# Designing a nanobody against a YgiT-type zinc finger protein

Target, YgiT-type zinc finger protein: MIFRASCPECRTSSELSADALRLAIGGSHRTTFYSFTCPDCGSSVRKPAGDRIVELLTDGGVRTMRLHTG

Starting nanobody, numbered sequentially along the chain: QVQLVESGGRLVQTGGSLRLSCAASGDIFGIEFMGWFRQAPGKEREFVAAITRDGVLSYYADSVAGRFTISRDNAKNTVALQMNSLKPEDTAIYYCAALLSRRGEPPQDYWGQGTQVTVSS

Folding the sequences together gives this model.
Amino acid sequence: MIFRASCPECRTSSELSADALRLAIGGSHRTTFYSFTCPDCGSSVRKPAGDRIVELLTDGGVRTMRLHTG
Amino acid sequence: QVQLVESGGRLVQTGGSLRLSCAASGDIFGIEFMGWFRQAPGKEREFVAAITRDGVLSYYADSVAGRFTISRDNAKNTVALQMNSLKPEDTAIYYCAALLSRRGEPPQDYWGQGTQVTVSS
Repeated sequence: MIFRASCPECRTSSELSADALRLAIGGSHRTTFYSFTCPDCGSSVRKPAGDRIVELLTDGGVRTMRLHTG
Repeated sequence: QVQLVESGGRLVQTGGSLRLSCAASGDIFGIEFMGWFRQAPGKEREFVAAITRDGVLSYYADSVAGRFTISRDNAKNTVALQMNSLKPEDTAIYYCAALLSRRGEPPQDYWGQGTQVTVSS
């Protein structure tokens, strides 16, 4: 799996490995997001992740953090 | 209910280029990803490329990375697959897919009818 990201700040498209992405899973969909740092401009990008995004990123080997504990 | 309409599949020569398009309509607000899968004769359907609803993240199978580009026109709810440096092994039926997640409902995937791409030597 090869990821590409279009940075919302600089509009540059960059290739990212799964290691460059992070997936944070919270107790709700509002606290579940993926993130990366733009390799061109250094901006921190964070976007909401629904169940299908979580599934695809997990299958792609993206490192996952659980933000809430039971 | 999501309807997907594909276009653009045809016969091309090795090394050629082709652009596939897919338009989504209906109850589109639950779509998280749109993308392309393909199936060659005698093989299982395989993932090609997908792009998020906001266009920020796209991802590609290793076999097409660097040659194919997925893009999204959010105003028209359309995705396109630009295929460059085509090889005979890219020959397949290409399916547009919309991947949805809605709260309180089973997850649903919607598929187009497919468009044939044939790459000749």

All structures and outcomes here are computed predictions, not measurements.

## Round 1

Binder D54, G55 and L100 only graze the target. What does D54->Y + G55->P + L100->I do?

Result: Predicted affinity decreases, and no reliable pose emerges. Proline may strain CDR2, but the substitutions cannot be separated.

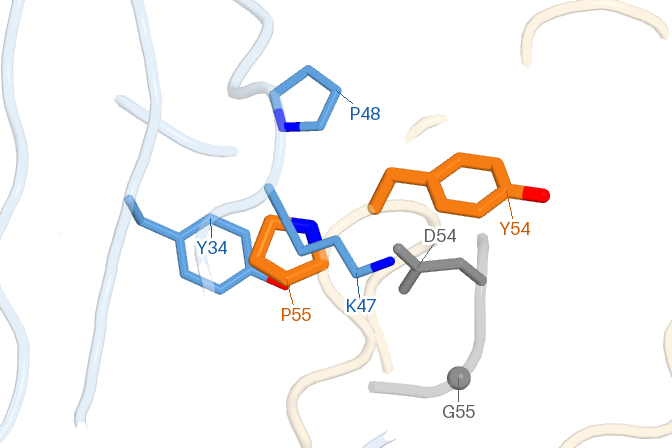
D54->Y + G55->P overlaid on the earlier pose near target Y34 and K47, with old side chains gray, new ones orange and target residues blue. Each close-up shows one of several predicted models, with close polar atoms joined by dashes; the text follows the consensus of the predictions, so the two can differ.

## Round 2

In CDR3, L99 rests against target R52. How does L99->A fare?

Result: It is predicted to be strongly beneficial and is carried forward. A99 still touches target R52, which gains a hydrogen bond from the binder's L100 backbone and contact with S101. The smaller side chain probably lets the loop settle around the arginine.

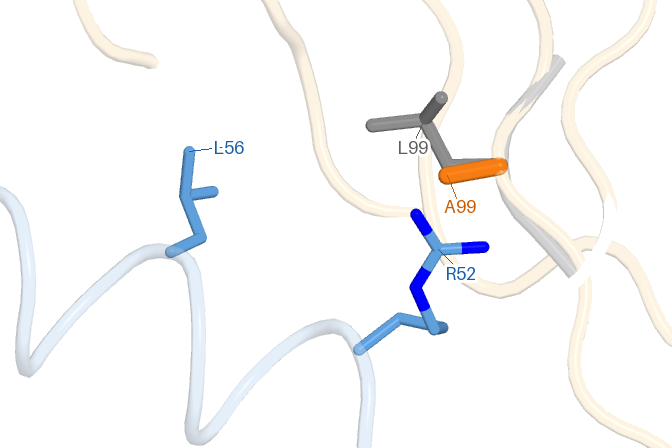
L99->A beside target R52 and L56.

## Round 3

In CDR1, E32 hydrogen-bonds to the backbone of target D51, R52 and I53. What follows from E32->D?

Result: Predicted affinity decreases sharply. D32 touches target G50 and I53 but loses those bonds. Aspartate is probably too short to cap the exposed amides at the start of this helix.

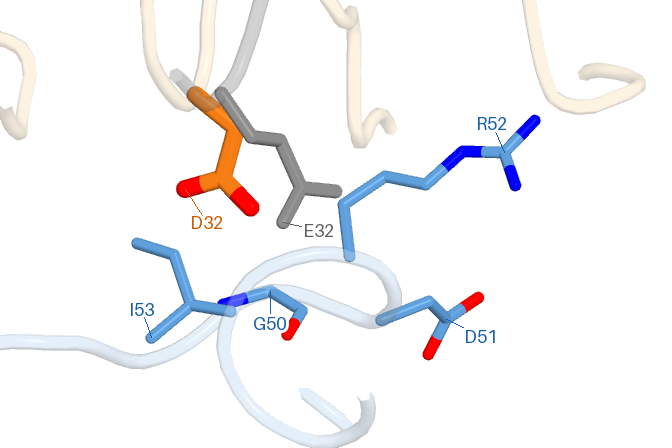
E32->D beside target G50 to I53.

## Round 4

Binder R53 has no stable contact, while the L100 backbone and D109 both bond to target R52. What about R53->S + L100->G + D109->Y?

Result: This is a poorer predicted binder. Y109 lies against target R52 without a salt bridge, and G100 loses the backbone bond. Either loss could matter.

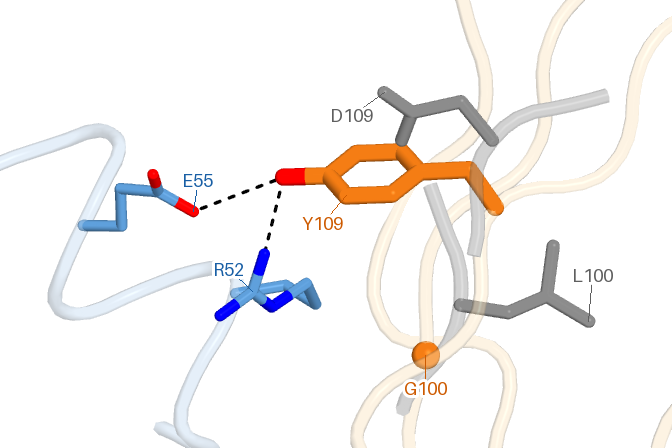
D109->Y + L100->G near target R52 and E55.

## Round 5

In CDR2, S58 pairs backbone to backbone with target R4, and in CDR3 the L100 backbone bonds to target R52. Does S58->T + L100->A help?

Result: The pair is predicted to be deleterious. Both positions keep their hydrogen bonds, so the contacts leave this unexplained.

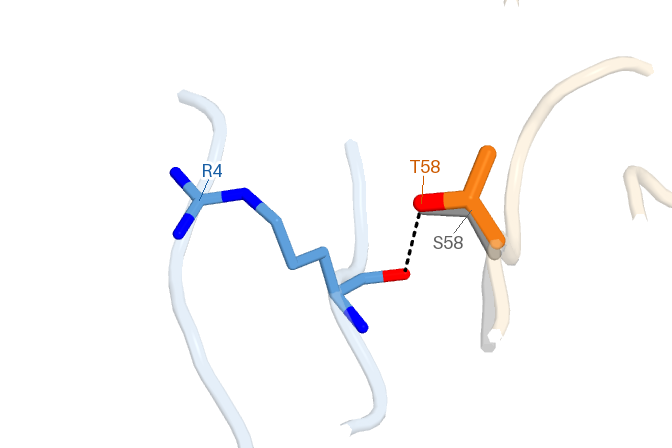
S58->T beside target R4.

## Round 6

Binder E32 bonds to the start of the target helix. What happens with E32->G?

Result: A much weaker binder is expected, with no dependable pose. Glycine has no side chain to accept hydrogen bonds, which again suggests that glutamate anchors this site.

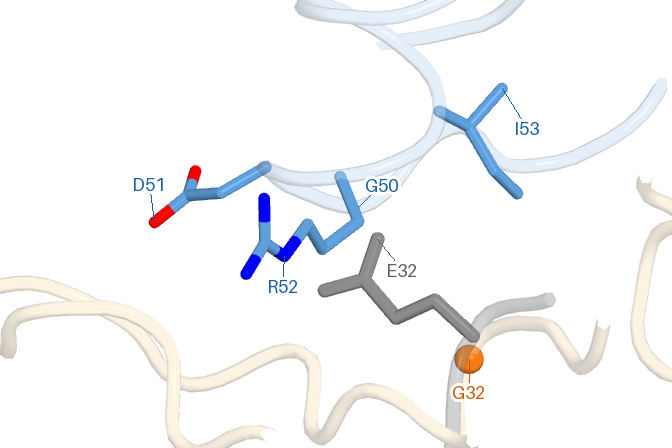
E32->G beside target G50 to I53.

## Round 7

In CDR1, F33 touches target R52 and L56. In CDR2, L57 sits among target F3, A5, L21 and Y34. How does F33->Y + L57->I compare?

Result: Predicted affinity increases, and both substitutions are kept. Y33 adds contact with target I53, while I57 trades target L21 for F36. Either may fit its largely nonpolar surroundings better.

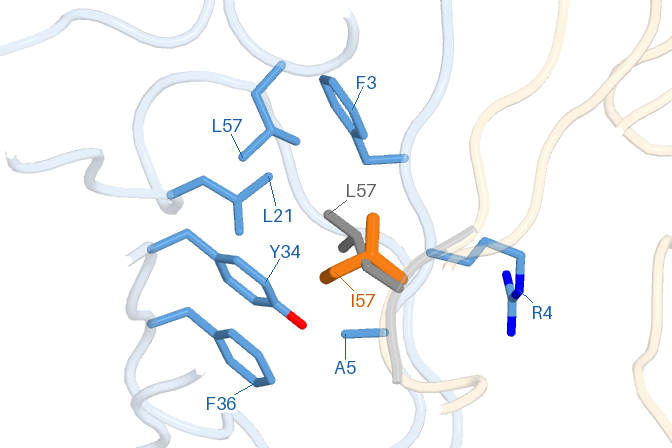
L57->I among target F3, A5, L21, Y34 and F36.

## Round 8

Binder Y33 and A99 flank target R52, and S58 pairs with target R4. What does Y33->W + S58->R + A99->S do?

Result: The variant is a far poorer predicted binder and has no trustworthy pose. Added bulk at binder 33 or 58 may crowd the interface.

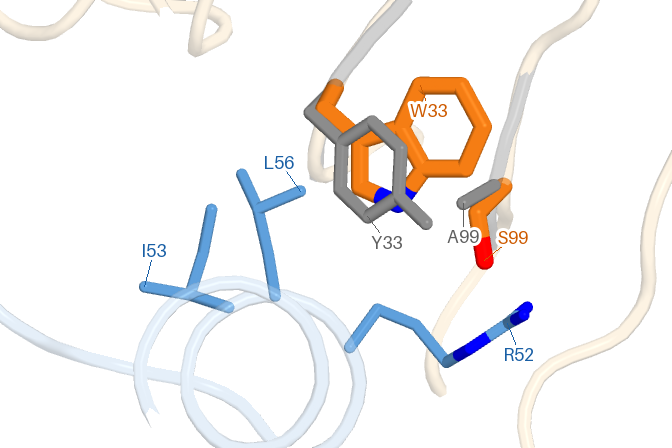
Y33->W + A99->S overlaid on the earlier pose near target R52, I53 and L56.

## Round 9

In CDR2, T52 contacts target I53, while the L100 backbone bonds to target R52. What comes of T52->V + L100->A?

Result: The pair is predicted to be neutral and is not kept. Both contacts persist, plausibly because valine resembles threonine in shape and alanine preserves the backbone.

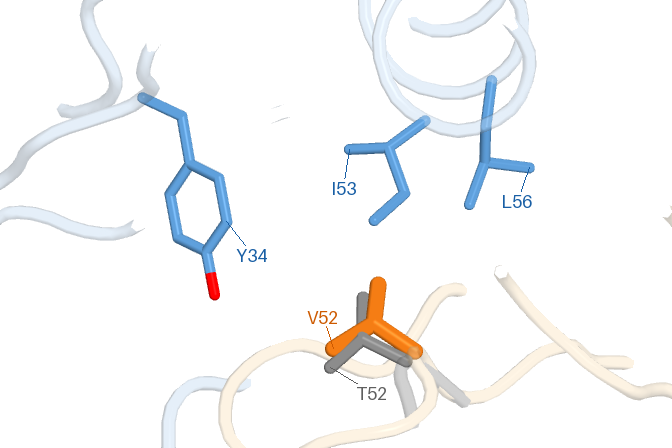
T52->V near target Y34, I53 and L56.

## Round 10

Binder A50 touches target L56, R103 has no lasting partner, and D109 forms a salt bridge with target R52. How does A50->T + R103->E + D109->E fare?

Result: A weaker binder is expected. E109 retains the salt bridge, T50 nearly loses target L56, and E103 brushes target H29. Looser packing may contribute, though no substitution is isolated.

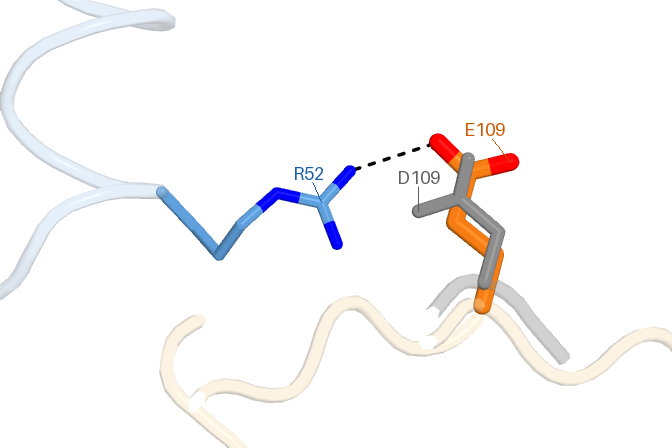
D109->E beside target R52.

## Round 11

Binder L100 bonds to target R52 through its backbone, and R102 makes no consistent contact. Does L100->A + R102->V matter?

Result: Predicted affinity is essentially unchanged, so the best design so far stands. A100 keeps the bond and V102 finds no partner, suggesting that neither original side chain contributes much.

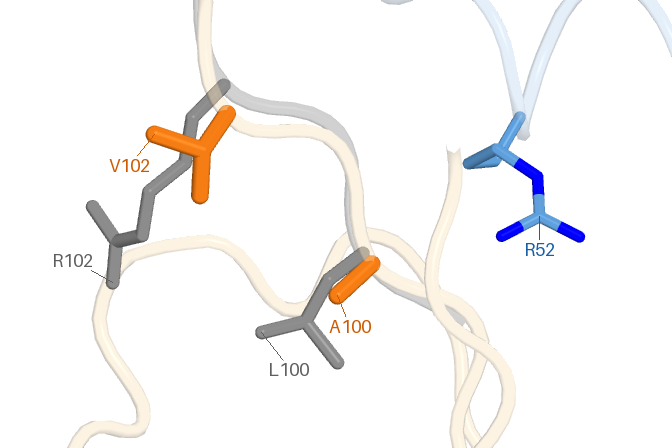
L100->A + R102->V near target R52.

## Round 12

Binder Y33 lies on the target helix, D54 skims target Y34 and K47, and S58 pairs with target R4. What about Y33->Q + D54->M + S58->W?

Result: The combination is predicted to be highly deleterious, leaving the pose uncertain. Losing the ring at binder 33 or crowding the paired strands could be responsible.

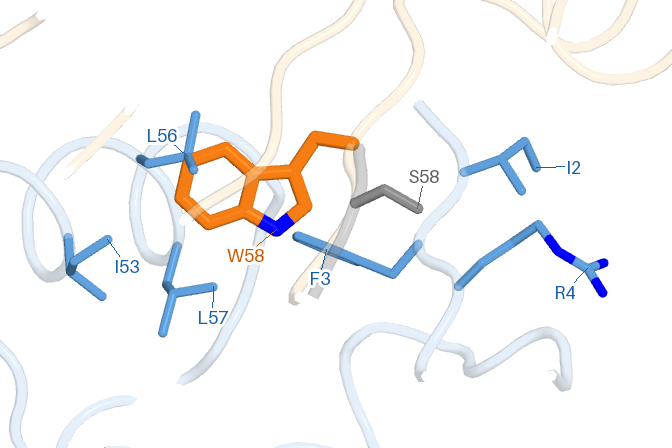
S58->W overlaid on the earlier pose near target I2, F3, R4 and L56.

## Round 13

In CDR3, R103 has no regular target partner. What does R103->Y do?

Result: It is predicted to be neutral and is set aside. Y103 also makes no stable contact, so this position probably lies outside the interface.

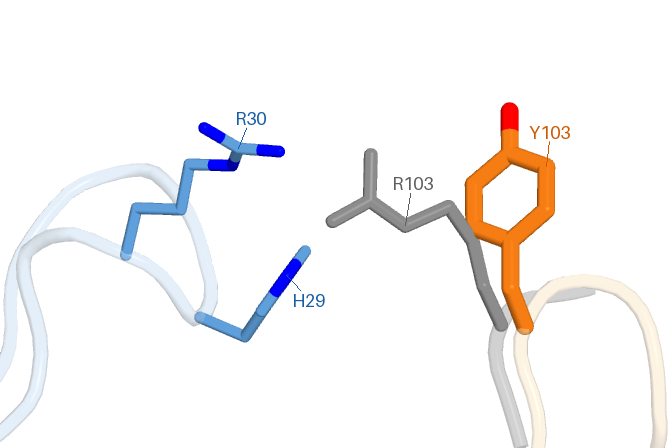
R103->Y near target H29 and R30.

## Round 14

Binder I57 nestles among target F3, A5, Y34 and F36, while L100 and D109 bond to target R52. How does I57->L + L100->G + D109->Y compare?

Result: Predicted affinity decreases. L57 swaps target F36 for L21, and Y109 hydrogen-bonds to target R52 and E55. As in round 4, the salt bridge and the backbone bond at binder 100 disappear, a plausible shared cause.

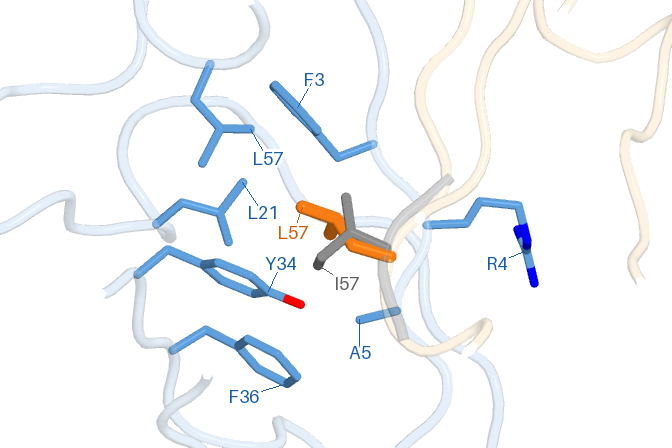
I57->L among target F3, A5, L21, Y34 and F36.

## Round 15

Binder T52 touches target I53, binder R53 has no steady partner, and the L100 backbone bonds to target R52. What follows from T52->V + R53->S + L100->A?

Result: This is a better predicted binder and becomes the best design so far. Binder D54 now hydrogen-bonds to target Y34, and I57 also reaches target L21. Only R53->S distinguishes this from round 9, so it appears to help in this setting. S53 has no stable contact itself and may let CDR2 seat better.

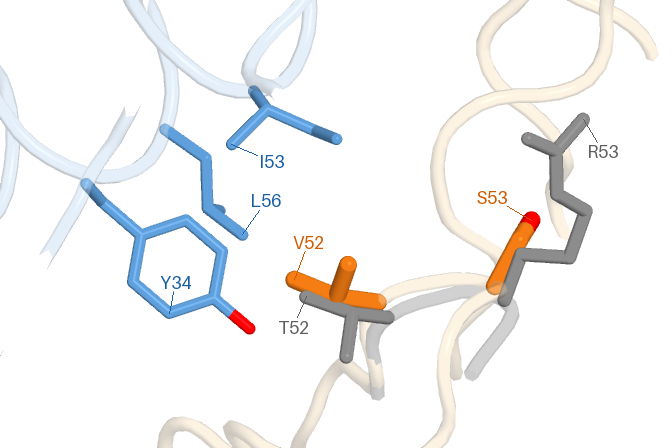
T52->V + R53->S near target Y34, I53 and L56.

## Round 16

Binder D54 bonds to target Y34, I57 fills a hydrophobic pocket, and S58 pairs with target R4. What does D54->E + I57->R + S58->R do?

Result: Predicted affinity decreases greatly, and no credible pose remains. Arginine probably suits the pocket poorly, though any of the substitutions could contribute.

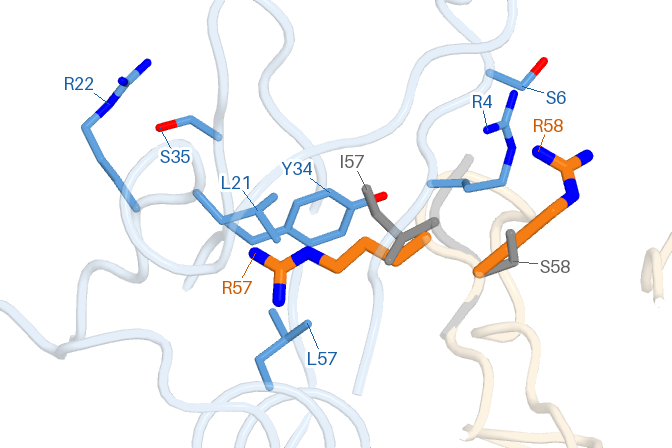
I57->R + S58->R overlaid on the earlier pose near target R4, L21 and Y34.

## Round 17

Binder A100, S101 and P107 all meet target R52. How does A100->I + S101->V + P107->E fare?

Result: The variant is expected to be a far weaker binder, without a reliable pose. Branched side chains or the loss of proline may reshape CDR3 around the arginine.

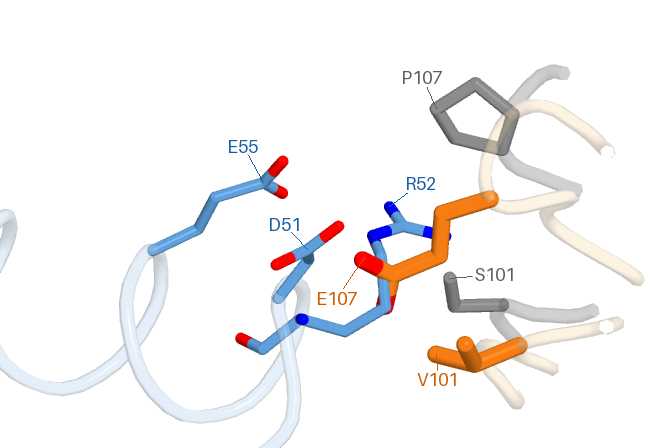
P107->E + S101->V overlaid on the earlier pose near target D51, R52 and E55.

## Round 18

Binder I57 contacts target F3, A5, L21, Y34 and F36. What happens with I57->E?

Result: It is predicted to be strongly deleterious. E57 gains a salt bridge with target K47 and a hydrogen bond to target Y34, but loses target L21 and F36. The new bonds probably cannot repay the cost of putting a charge in this pocket.

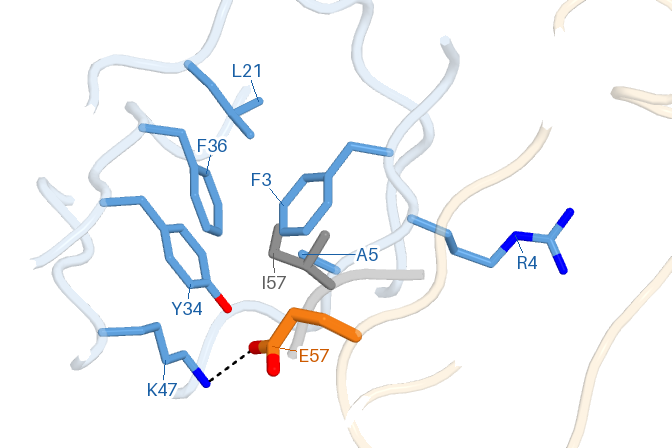
I57->E among target F3, L21, Y34, F36 and K47.

## What this target wants from a binder

The best design overall comes from round 15 and is a far better predicted binder than the start. It carries F33->Y + T52->V + R53->S + L57->I + L99->A + L100->A.

Final sequence: QVQLVESGGRLVQTGGSLRLSCAASGDIFGIEYMGWFRQAPGKEREFVAAIVSDGVISYYADSVAGRFTISRDNAKNTVALQMNSLKPEDTAIYYCAAAASRRGEPPQDYWGQGTQVTVSS

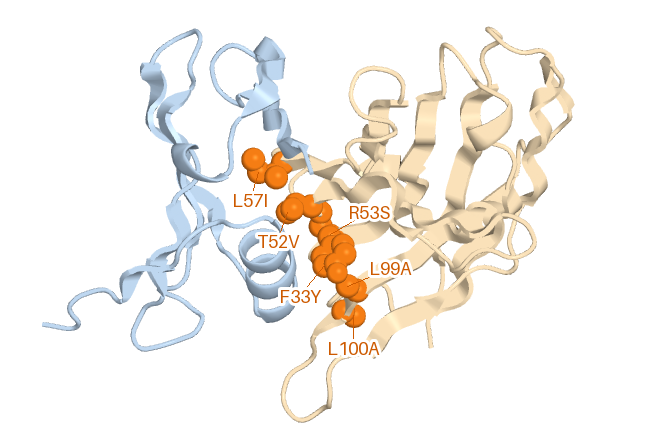
The final complex, with the target pale blue, the binder pale orange and side chains that differ from the start as orange spheres.

At the target helix, the predictions favor glutamate at binder 32 to reach the backbone, with an aromatic ring, phenylalanine or tyrosine, at 33. Around target R52 they favor a small residue at binder 99, a backbone hydrogen bond from 100 and aspartate at 109.

On the target's sheet, they favor a hydrophobic residue such as isoleucine at binder 57, with binder V56, S58 and Y60 pairing their backbones with target S6, R4 and I2. Serine at binder 53 appears to help indirectly, while 102 and 103 tolerate change.

The predictions argue against shortening binder E32 or putting a charge at 57. Bulk at binder 58 and glycine at 100 also look unfavorable, though both were tried only alongside other substitutions.